# Mutating a minibinder against a cyclophilin-like domain

The starting design is a 75-residue minibinder with two helices, and it has no reliably predicted way of sitting on its target, a cyclophilin-like domain-containing protein from Reinekea blandensis. All structures and binding outcomes here are computed, and none is measured in an experiment.

Target sequence: MRRPLPIFALAVSLLLAASAWTQETLVMTQPQHLLLQFDGQEIAIELDESATVDSLLAALPLTLTFEDYAGKEKIAHPDIQWDTADAPAGYDPSVGDLTVFAPWGNLALFYGEQSYARGLVYLGKIVRGADQVSTLDQVAQVTLVLAP

Starting binder: QPPPAASAEERARQLEQEIQELERLFEFLMEEMMELYEENGGSADSEEMQVLLKKLYQLYQLLVAAERRRAAARQ

Here is the predicted structure of the unmutated complex.
Amino acid sequence: MRRPLPIFALAVSLLLAASAWTQETLVMTQPQHLLLQFDGQEIAIELDESATVDSLLAALPLTLTFEDYAGKEKIAHPDIQWDTADAPAGYDPSVGDLTVFAPWGNLALFYGEQSYARGLVYLGKIVRGADQVSTLDQVAQVTLVLAP
Amino acid sequence: QPPPAASAEERARQLEQEIQELERLFEFLMEEMMELYEENGGSADSEEMQVLLKKLYQLYQLLVAAERRRAAARQ
Repeated sequence: MRRPLPIFALAVSLLLAASAWTQETLVMTQPQHLLLQFDGQEIAIELDESATVDSLLAALPLTLTFEDYAGKEKIAHPDIQWDTADAPAGYDPSVGDLTVFAPWGNLALFYGEQSYARGLVYLGKIVRGADQVSTLDQVAQVTLVLAP
Repeated sequence: QPPPAASAEERARQLEQEIQELERLFEFLMEEMMELYEENGGSADSEEMQVLLKKLYQLYQLLVAAERRRAAARQ
């Protein structure tokens, strides 16, 4: 015997569930995008599917300061407990890659060539706004959010 | 009292030397940290790792500060 629910309470639950269901369905069936927002500009990053990316998603939204490192990458230091247990031992980054350096936990967004690095874990790649990477260390704060 | 200010060129040279020394030490400790990380099976959880990571973070902050001073001196 099913437990009876009031029709209007069921309708309210369906409206809330439909909103959550639609949101969850969109996330599961399409690549997720991370947005870096600063000074009226936006960089969009198509995220990989991994436990390490899930660590980032659980911490969003974030407000971070980026610094330039070695003229090849912009780095930031979020307070995230990264899950890298299933990640490869290292990665050879391409220009436009977003990564995390697992031992230190810093984000690194590459705009120059770098050889293979132990401990580097791929998170995603820039799909829009690559020309704005050079200014990331010139702004006070960058907001990281998941695209709707 | 602070010593008399060096010329702009001398300050730039001193900053460049400081950055190079910090970079060498940072690279050395980074390699030692990576070796320990691998010995620990890809884990940063040990007390020894946490000490090295703290030292690396402090050196990173010194490098950032030195690079900002160098950039300001070149303007």

Each mutant is made from, and compared with, the best design so far, called the baseline. Residues belong to the binder unless marked as the target's.

## The helical face toward target Y69, P103 and W104

Q: For predicted binding, is Y60W an upgrade or a downgrade?

A: A large upgrade, and it becomes the baseline. The binder now takes a defined pose, with W60 on helix 2 resting against target E67, Y69, I75 and W104. The larger ring plausibly spans this mostly hydrophobic patch better than tyrosine does.

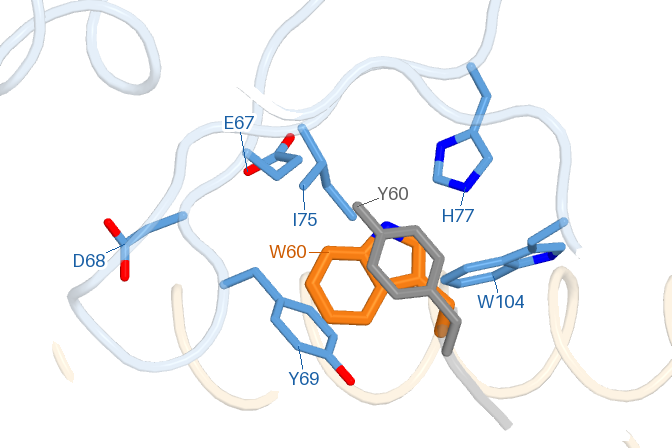
Y60W is shown with the old side chain gray, the new one orange, and target residues including Y69, I75 and W104 blue. Here and below, any dashes link polar atoms that lie close in one sampled model; the description keeps to bonds found in a majority of the models.

Q: Does combining E38G, D45F, Y57I and R68M cost any predicted binding?

A: Yes, a great deal, and the pose becomes uncertain. The mutant gives up the salt bridges from E38 to target R118 and from R68 to target E67, along with the Y57 ring against target H77 and W104. Any of these could matter, while loop residue D45 has no steady contact to lose.

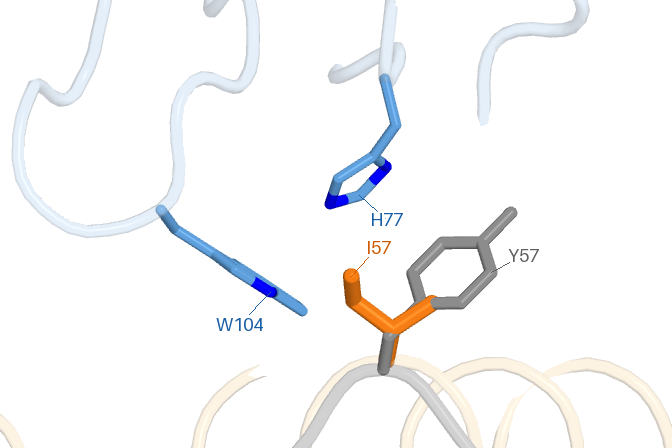
Y57I is overlaid on the baseline pose beside target H77 and W104.

Q: Is the mutant with M30K, Y37W, L53F and Y57N predicted to bind better than the baseline?

A: Yes, and all four mutations carry forward. On helix 1, W37 adds target A102 to tyrosine's contact with target P103, while K30 keeps target F101 but leaves target W104. On helix 2, F53 still meets that tryptophan, and N57 hydrogen-bonds to it in place of tyrosine's packing. Some contacts elsewhere fade, but E23 and E27 now reach target A70 and Y69, respectively. No single mutation can claim the gain.

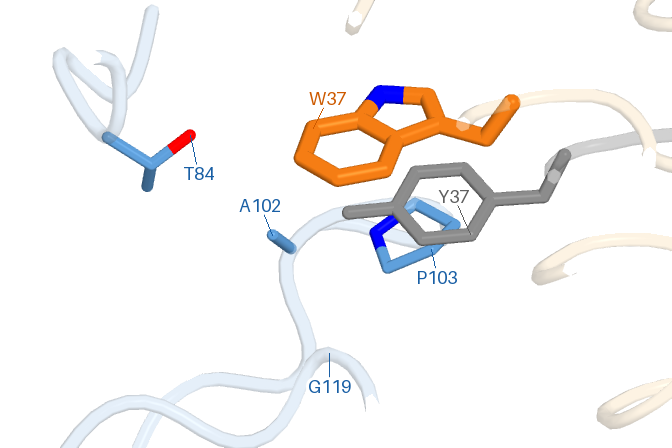
Y37W is shown with target A102 and P103.

Q: Is M34L a predicted upgrade or downgrade?

A: Neither; it is a sideways move and is not kept. Leucine on helix 1 preserves methionine's packing against target F101, P103 and R118, so the lost touch on target G119 seems dispensable.

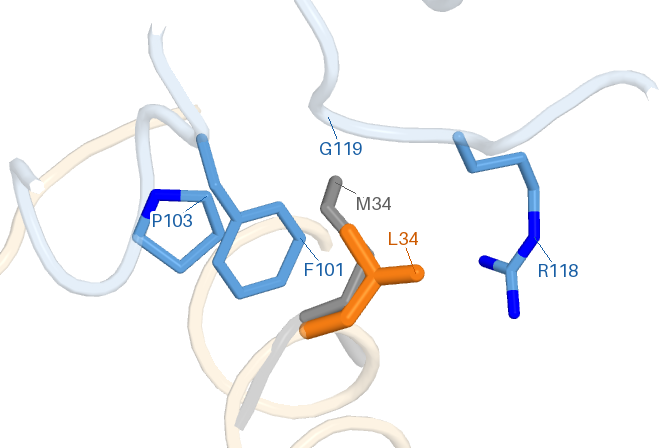
M34L is shown with target F101, P103, R118 and G119.

Q: Do F26M, L63F, V64A and E67W together cost any modelled binding?

A: Yes, much is lost. M26 retains the contacts with target Y69 and W104, but on helix 2, position 63 moves from target Y69 to target E67, which the shortened A64 hardly reaches. New packing by W67 against target E67, D68 and D137 apparently cannot compensate.

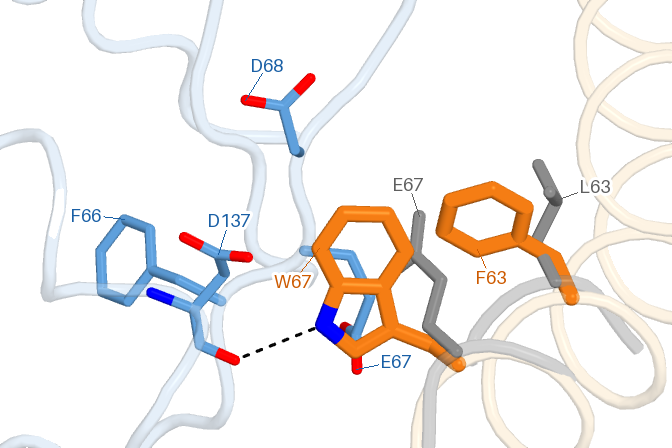
E67W and L63F appear near target E67, D68 and D137, with the baseline overlaid on the new pose.

## Helix 1 and its neighbours on helix 2

Q: Is the I19R mutant expected to be a better binder than the baseline?

A: No, a poorer one. Neither side chain at this helix 1 position steadily touches the target. Among other small changes, E23 leaves target A70, but the contacts offer no clear explanation.

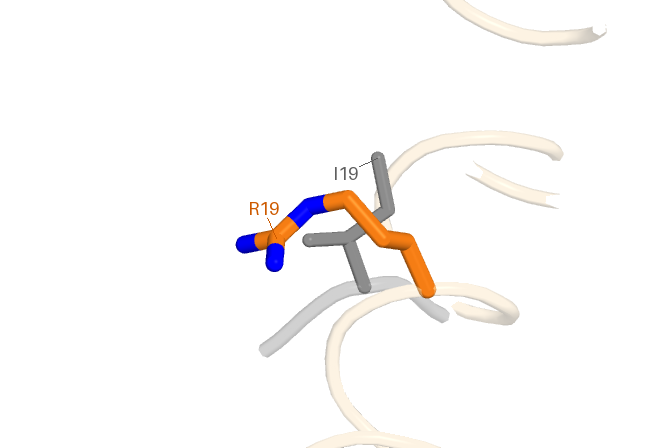
I19R is shown with no target residue near enough to draw.

Q: Taken together, are F26W, W60V, L63N and V64K a predicted upgrade or downgrade?

A: A large downgrade. Valine keeps only target E67 from W60's partners, abandoning target Y69, I75, H77 and W104. The pose shifts and E27 loses target Y69, although W26 and N63 still touch it and K64 forms a salt bridge with target E67. The missing W60 ring is a likely cause, though not an isolated one.

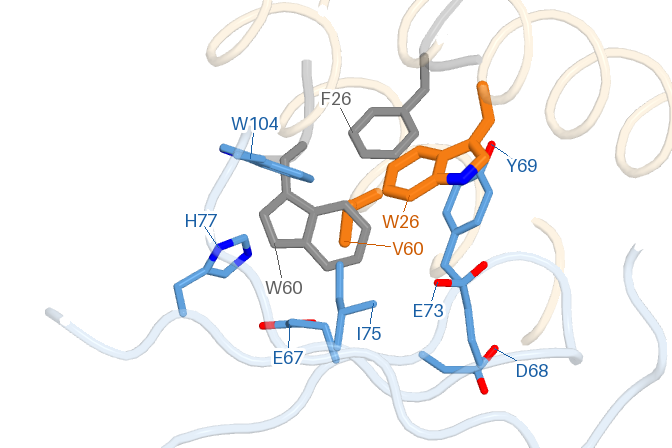
W60V and F26W are shown with target Y69, I75, H77 and W104.

Q: Is there a predicted binding cost to E23N, K30R and E38D?

A: Yes, a heavy one. Along helix 1, N23 loses target A70, and R30 only grazes target F101, where lysine packs. D38 preserves the salt bridge to target R118, so looser packing may be the problem.

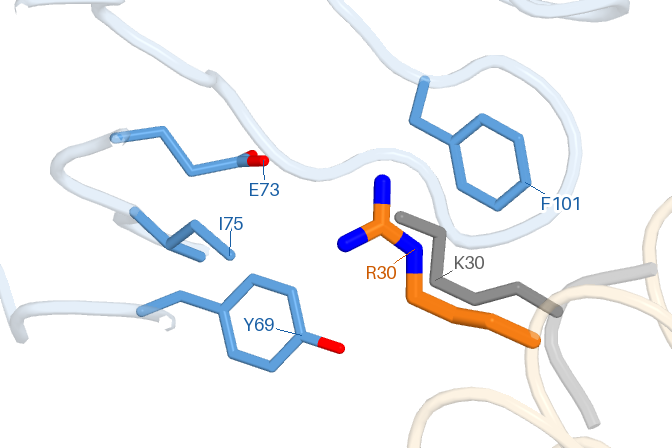
K30R is shown with target Y69, E73, I75 and F101.

Q: Do F26L, M33L, M34L and L56P make a better predicted binder?

A: No, a far poorer one. Position 33 loses target P103, position 34 loses target F101 and G119, and W60 slips off target Y69. L26 and P56 still meet target W104, but proline lacks the backbone hydrogen-bond donor that a helix uses and may distort helix 2.

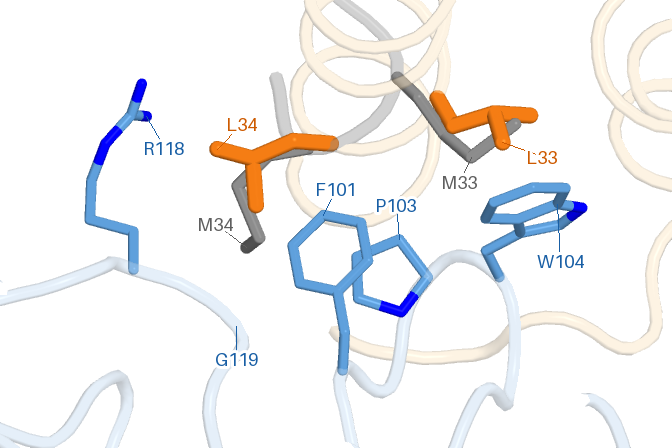
M34L and M33L are shown with target F101, P103 and W104.

## The edge at target Y69 and A70

Q: For modelled binding, is E23I an upgrade or a downgrade?

A: Neither, so the baseline keeps E23. Isoleucine holds the contact with target A70 and adds target Y69, suggesting that this helix 1 position does not need a charge.

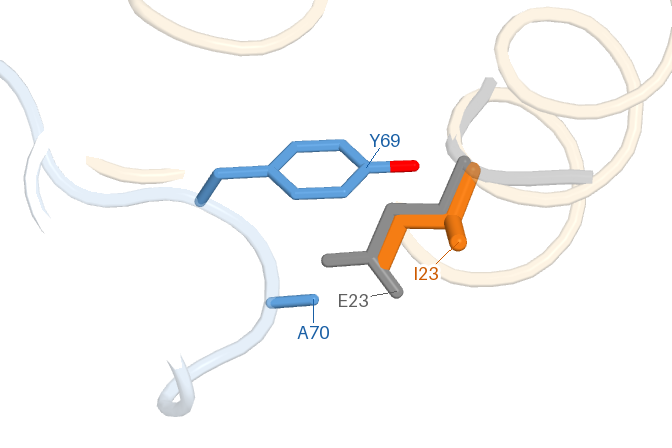
E23I is shown with target Y69 and A70.

Q: Does E27R cost anything in predicted binding?

A: Yes, the loss is large. Glutamate on helix 1 lies against target Y69 and hydrogen-bonds to it, whereas arginine finds no steady partner. The pose shifts, and E31 loses its salt bridge to target R118. This site probably favors a hydrogen-bond acceptor over a long, positive side chain.

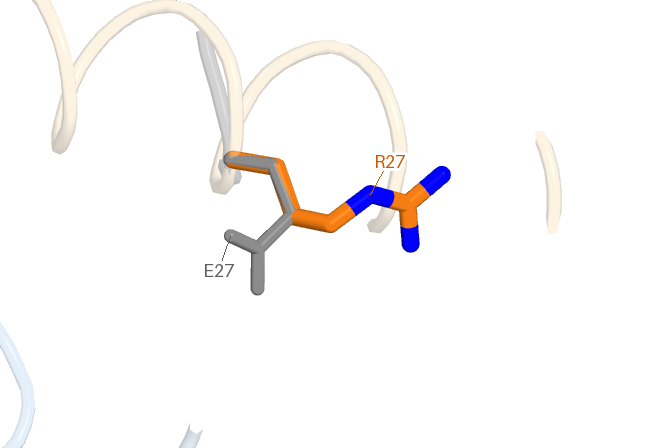
E27R appears with the baseline overlaid on the new pose and no target residue near enough to draw.

Q: Is the mutant with E23A, E27K, K30F and E31L predicted to outdo the baseline?

A: No, it is far poorer and has no dependable pose. The replaced stretch of helix 1 normally meets target A70, Y69, F101 and R118. Removing both the E27 hydrogen bond and the E31 salt bridge may leave it poorly anchored.

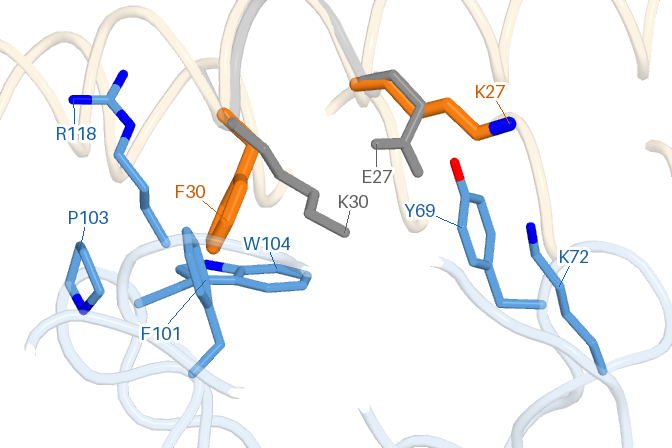
E27K and K30F are overlaid on the baseline pose near target Y69, F101 and W104.

## Across the interface, from target D68 to P103

Q: Is the combination of M34L, M49F and E67Q a predicted upgrade or downgrade?

A: An upgrade, and it becomes the baseline. On helix 2, F49 rests on target P103, which methionine only brushes. Q67 replaces a negative charge near the negative target D68 with a hydrogen bond to that residue's backbone. L34 again gives up target G119; since M34L alone is neutral, the gain probably involves one or both of the other mutations.

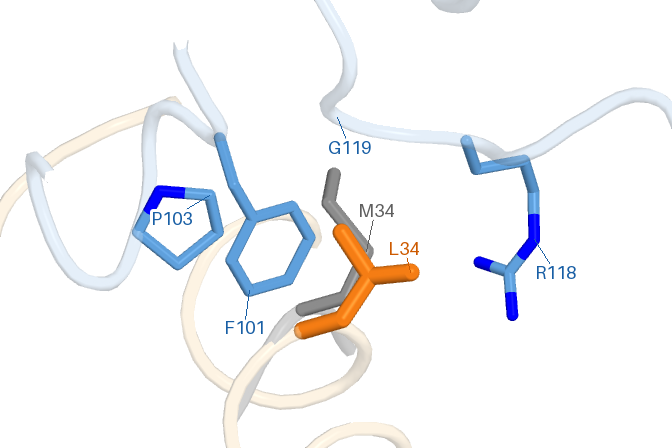
M34L is shown beside target F101, P103, R118 and G119.

Q: Do L34D, N57V and R68N cost any expected binding?

A: Yes, a great deal, and no reliable pose remains. Aspartate puts a charge where leucine covers hydrophobic target F101 and P103. Valine cannot make N57's hydrogen bond to target W104, nor asparagine R68's salt bridge to target E67. Each could contribute.

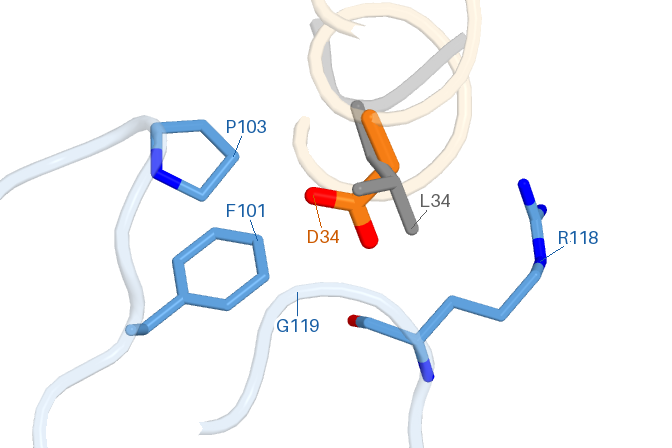
L34D is overlaid on the baseline pose beside target F101, P103 and R118.

Q: Do E27I, M33F, L56G and W60V give a better modelled binder?

A: No, a much poorer one, with its placement unresolved. The hydrogen bonds from E27 to target Y69 and from W60 to target H77 are no longer possible. M33, L56 and W60 all border target W104 in the baseline, and shrinking the latter two probably hollows out that packing.

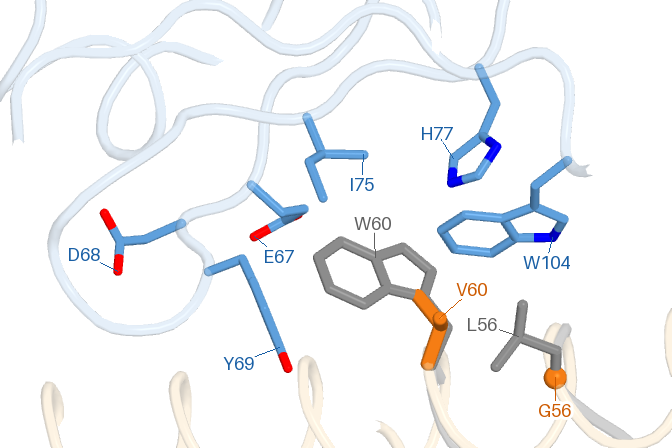
W60V and L56G are overlaid on the baseline pose near target Y69, H77 and W104.

Q: Is F26L an upgrade or a downgrade in computed binding?

A: Neither, and it is not adopted. Leucine on helix 1 reaches target Y69 and W104 as phenylalanine does, so an aromatic ring seems unnecessary here. Nearby, K30 gains target W104 while L34 loses target F101.

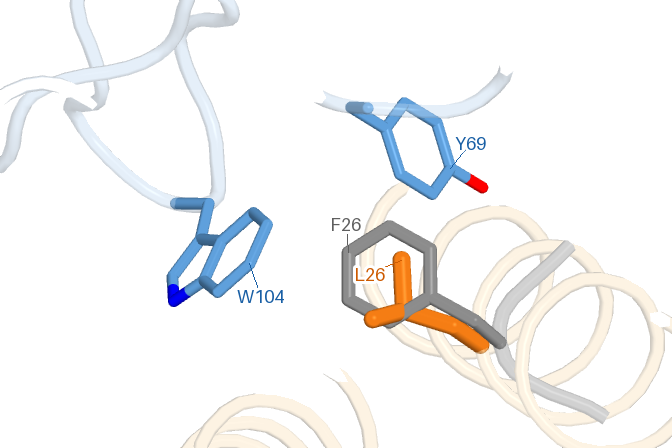
F26L is shown with target Y69 and W104.

Q: Do A8E, E23I and L25E carry a predicted cost?

A: No, binding holds, and the baseline stays as it is. Positions 8 and 25 on helix 1 have no steady target contact before or after. I23 again touches target Y69 as well as target A70, without evident benefit.

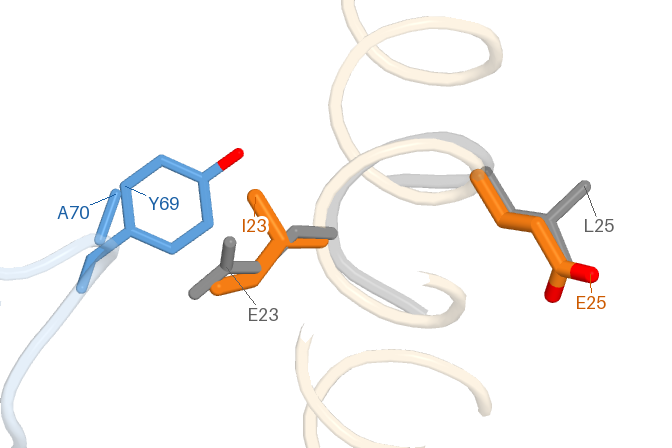
E23I and L25E are shown with target Y69 and A70.

Q: Is the mutant with E27P, E35L, E38Q and F53H expected to bind better than the baseline?

A: No, it is poorer. P27 loses the hydrogen bond to target Y69, and Q38 loses the salt bridge to target R118. Position 35 still only skims that arginine and H53 still meets target W104, so the missing polar links, or proline's strain on helix 1, are plausible causes.

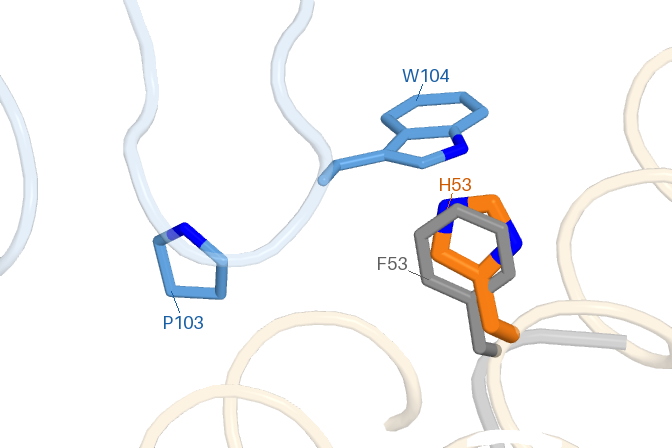
F53H is shown with target P103 and W104.

Q: For predicted binding, do E27V, W37R and L63R amount to an upgrade or a downgrade?

A: A large downgrade, leaving no settled pose. Valine cannot make E27's hydrogen bond to target Y69. Charged arginines replace W37 against target A102 and P103 and L63 against target Y69, surfaces that probably prefer hydrophobic partners.

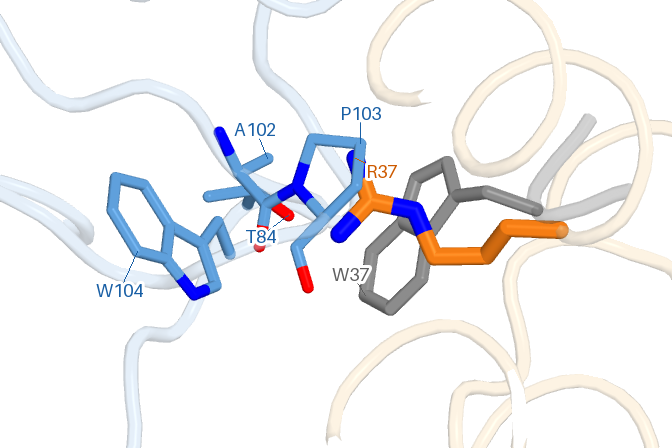
W37R is overlaid on the baseline pose near target A102 and P103.

## The whole interface

The best design carries M30K, M34L, Y37W, M49F, L53F, Y57N, Y60W and E67Q. It has a confidently modelled interface and is predicted to bind far better than the start.

Final binder: QPPPAASAEERARQLEQEIQELERLFEFLKEEMLELWEENGGSADSEEFQVLFKKLNQLWQLLVAAQRRRAAARQ

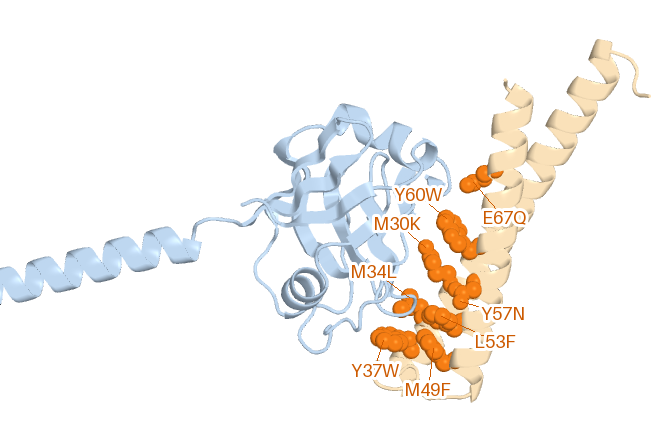
The final complex shows the target pale blue, the binder pale orange, and side chains that differ from the start as orange spheres.

The predictions favor hydrophobic cover around target Y69, F101, P103 and W104. Tryptophan at binder position 60 has the clearest support. Position 26 accepts phenylalanine or leucine, and position 34 methionine or leucine. M33, W37, F49, F53, L56, L63 and V64 extend this surface, although they are tested only in groups.

The predictions also favor matched polar partners, especially glutamate at 27 for target Y69. Less directly supported are E31 and E38 for target R118, N57 for target W104, neutral Q67 beside target D68, and R68 for target E67. Position 23 tolerates glutamate or isoleucine. The predictions disfavor arginine at 19 or 27, and combinations that shrink W60, put charge at 34, 37 or 63, remove the salt bridges, or place proline within a helix.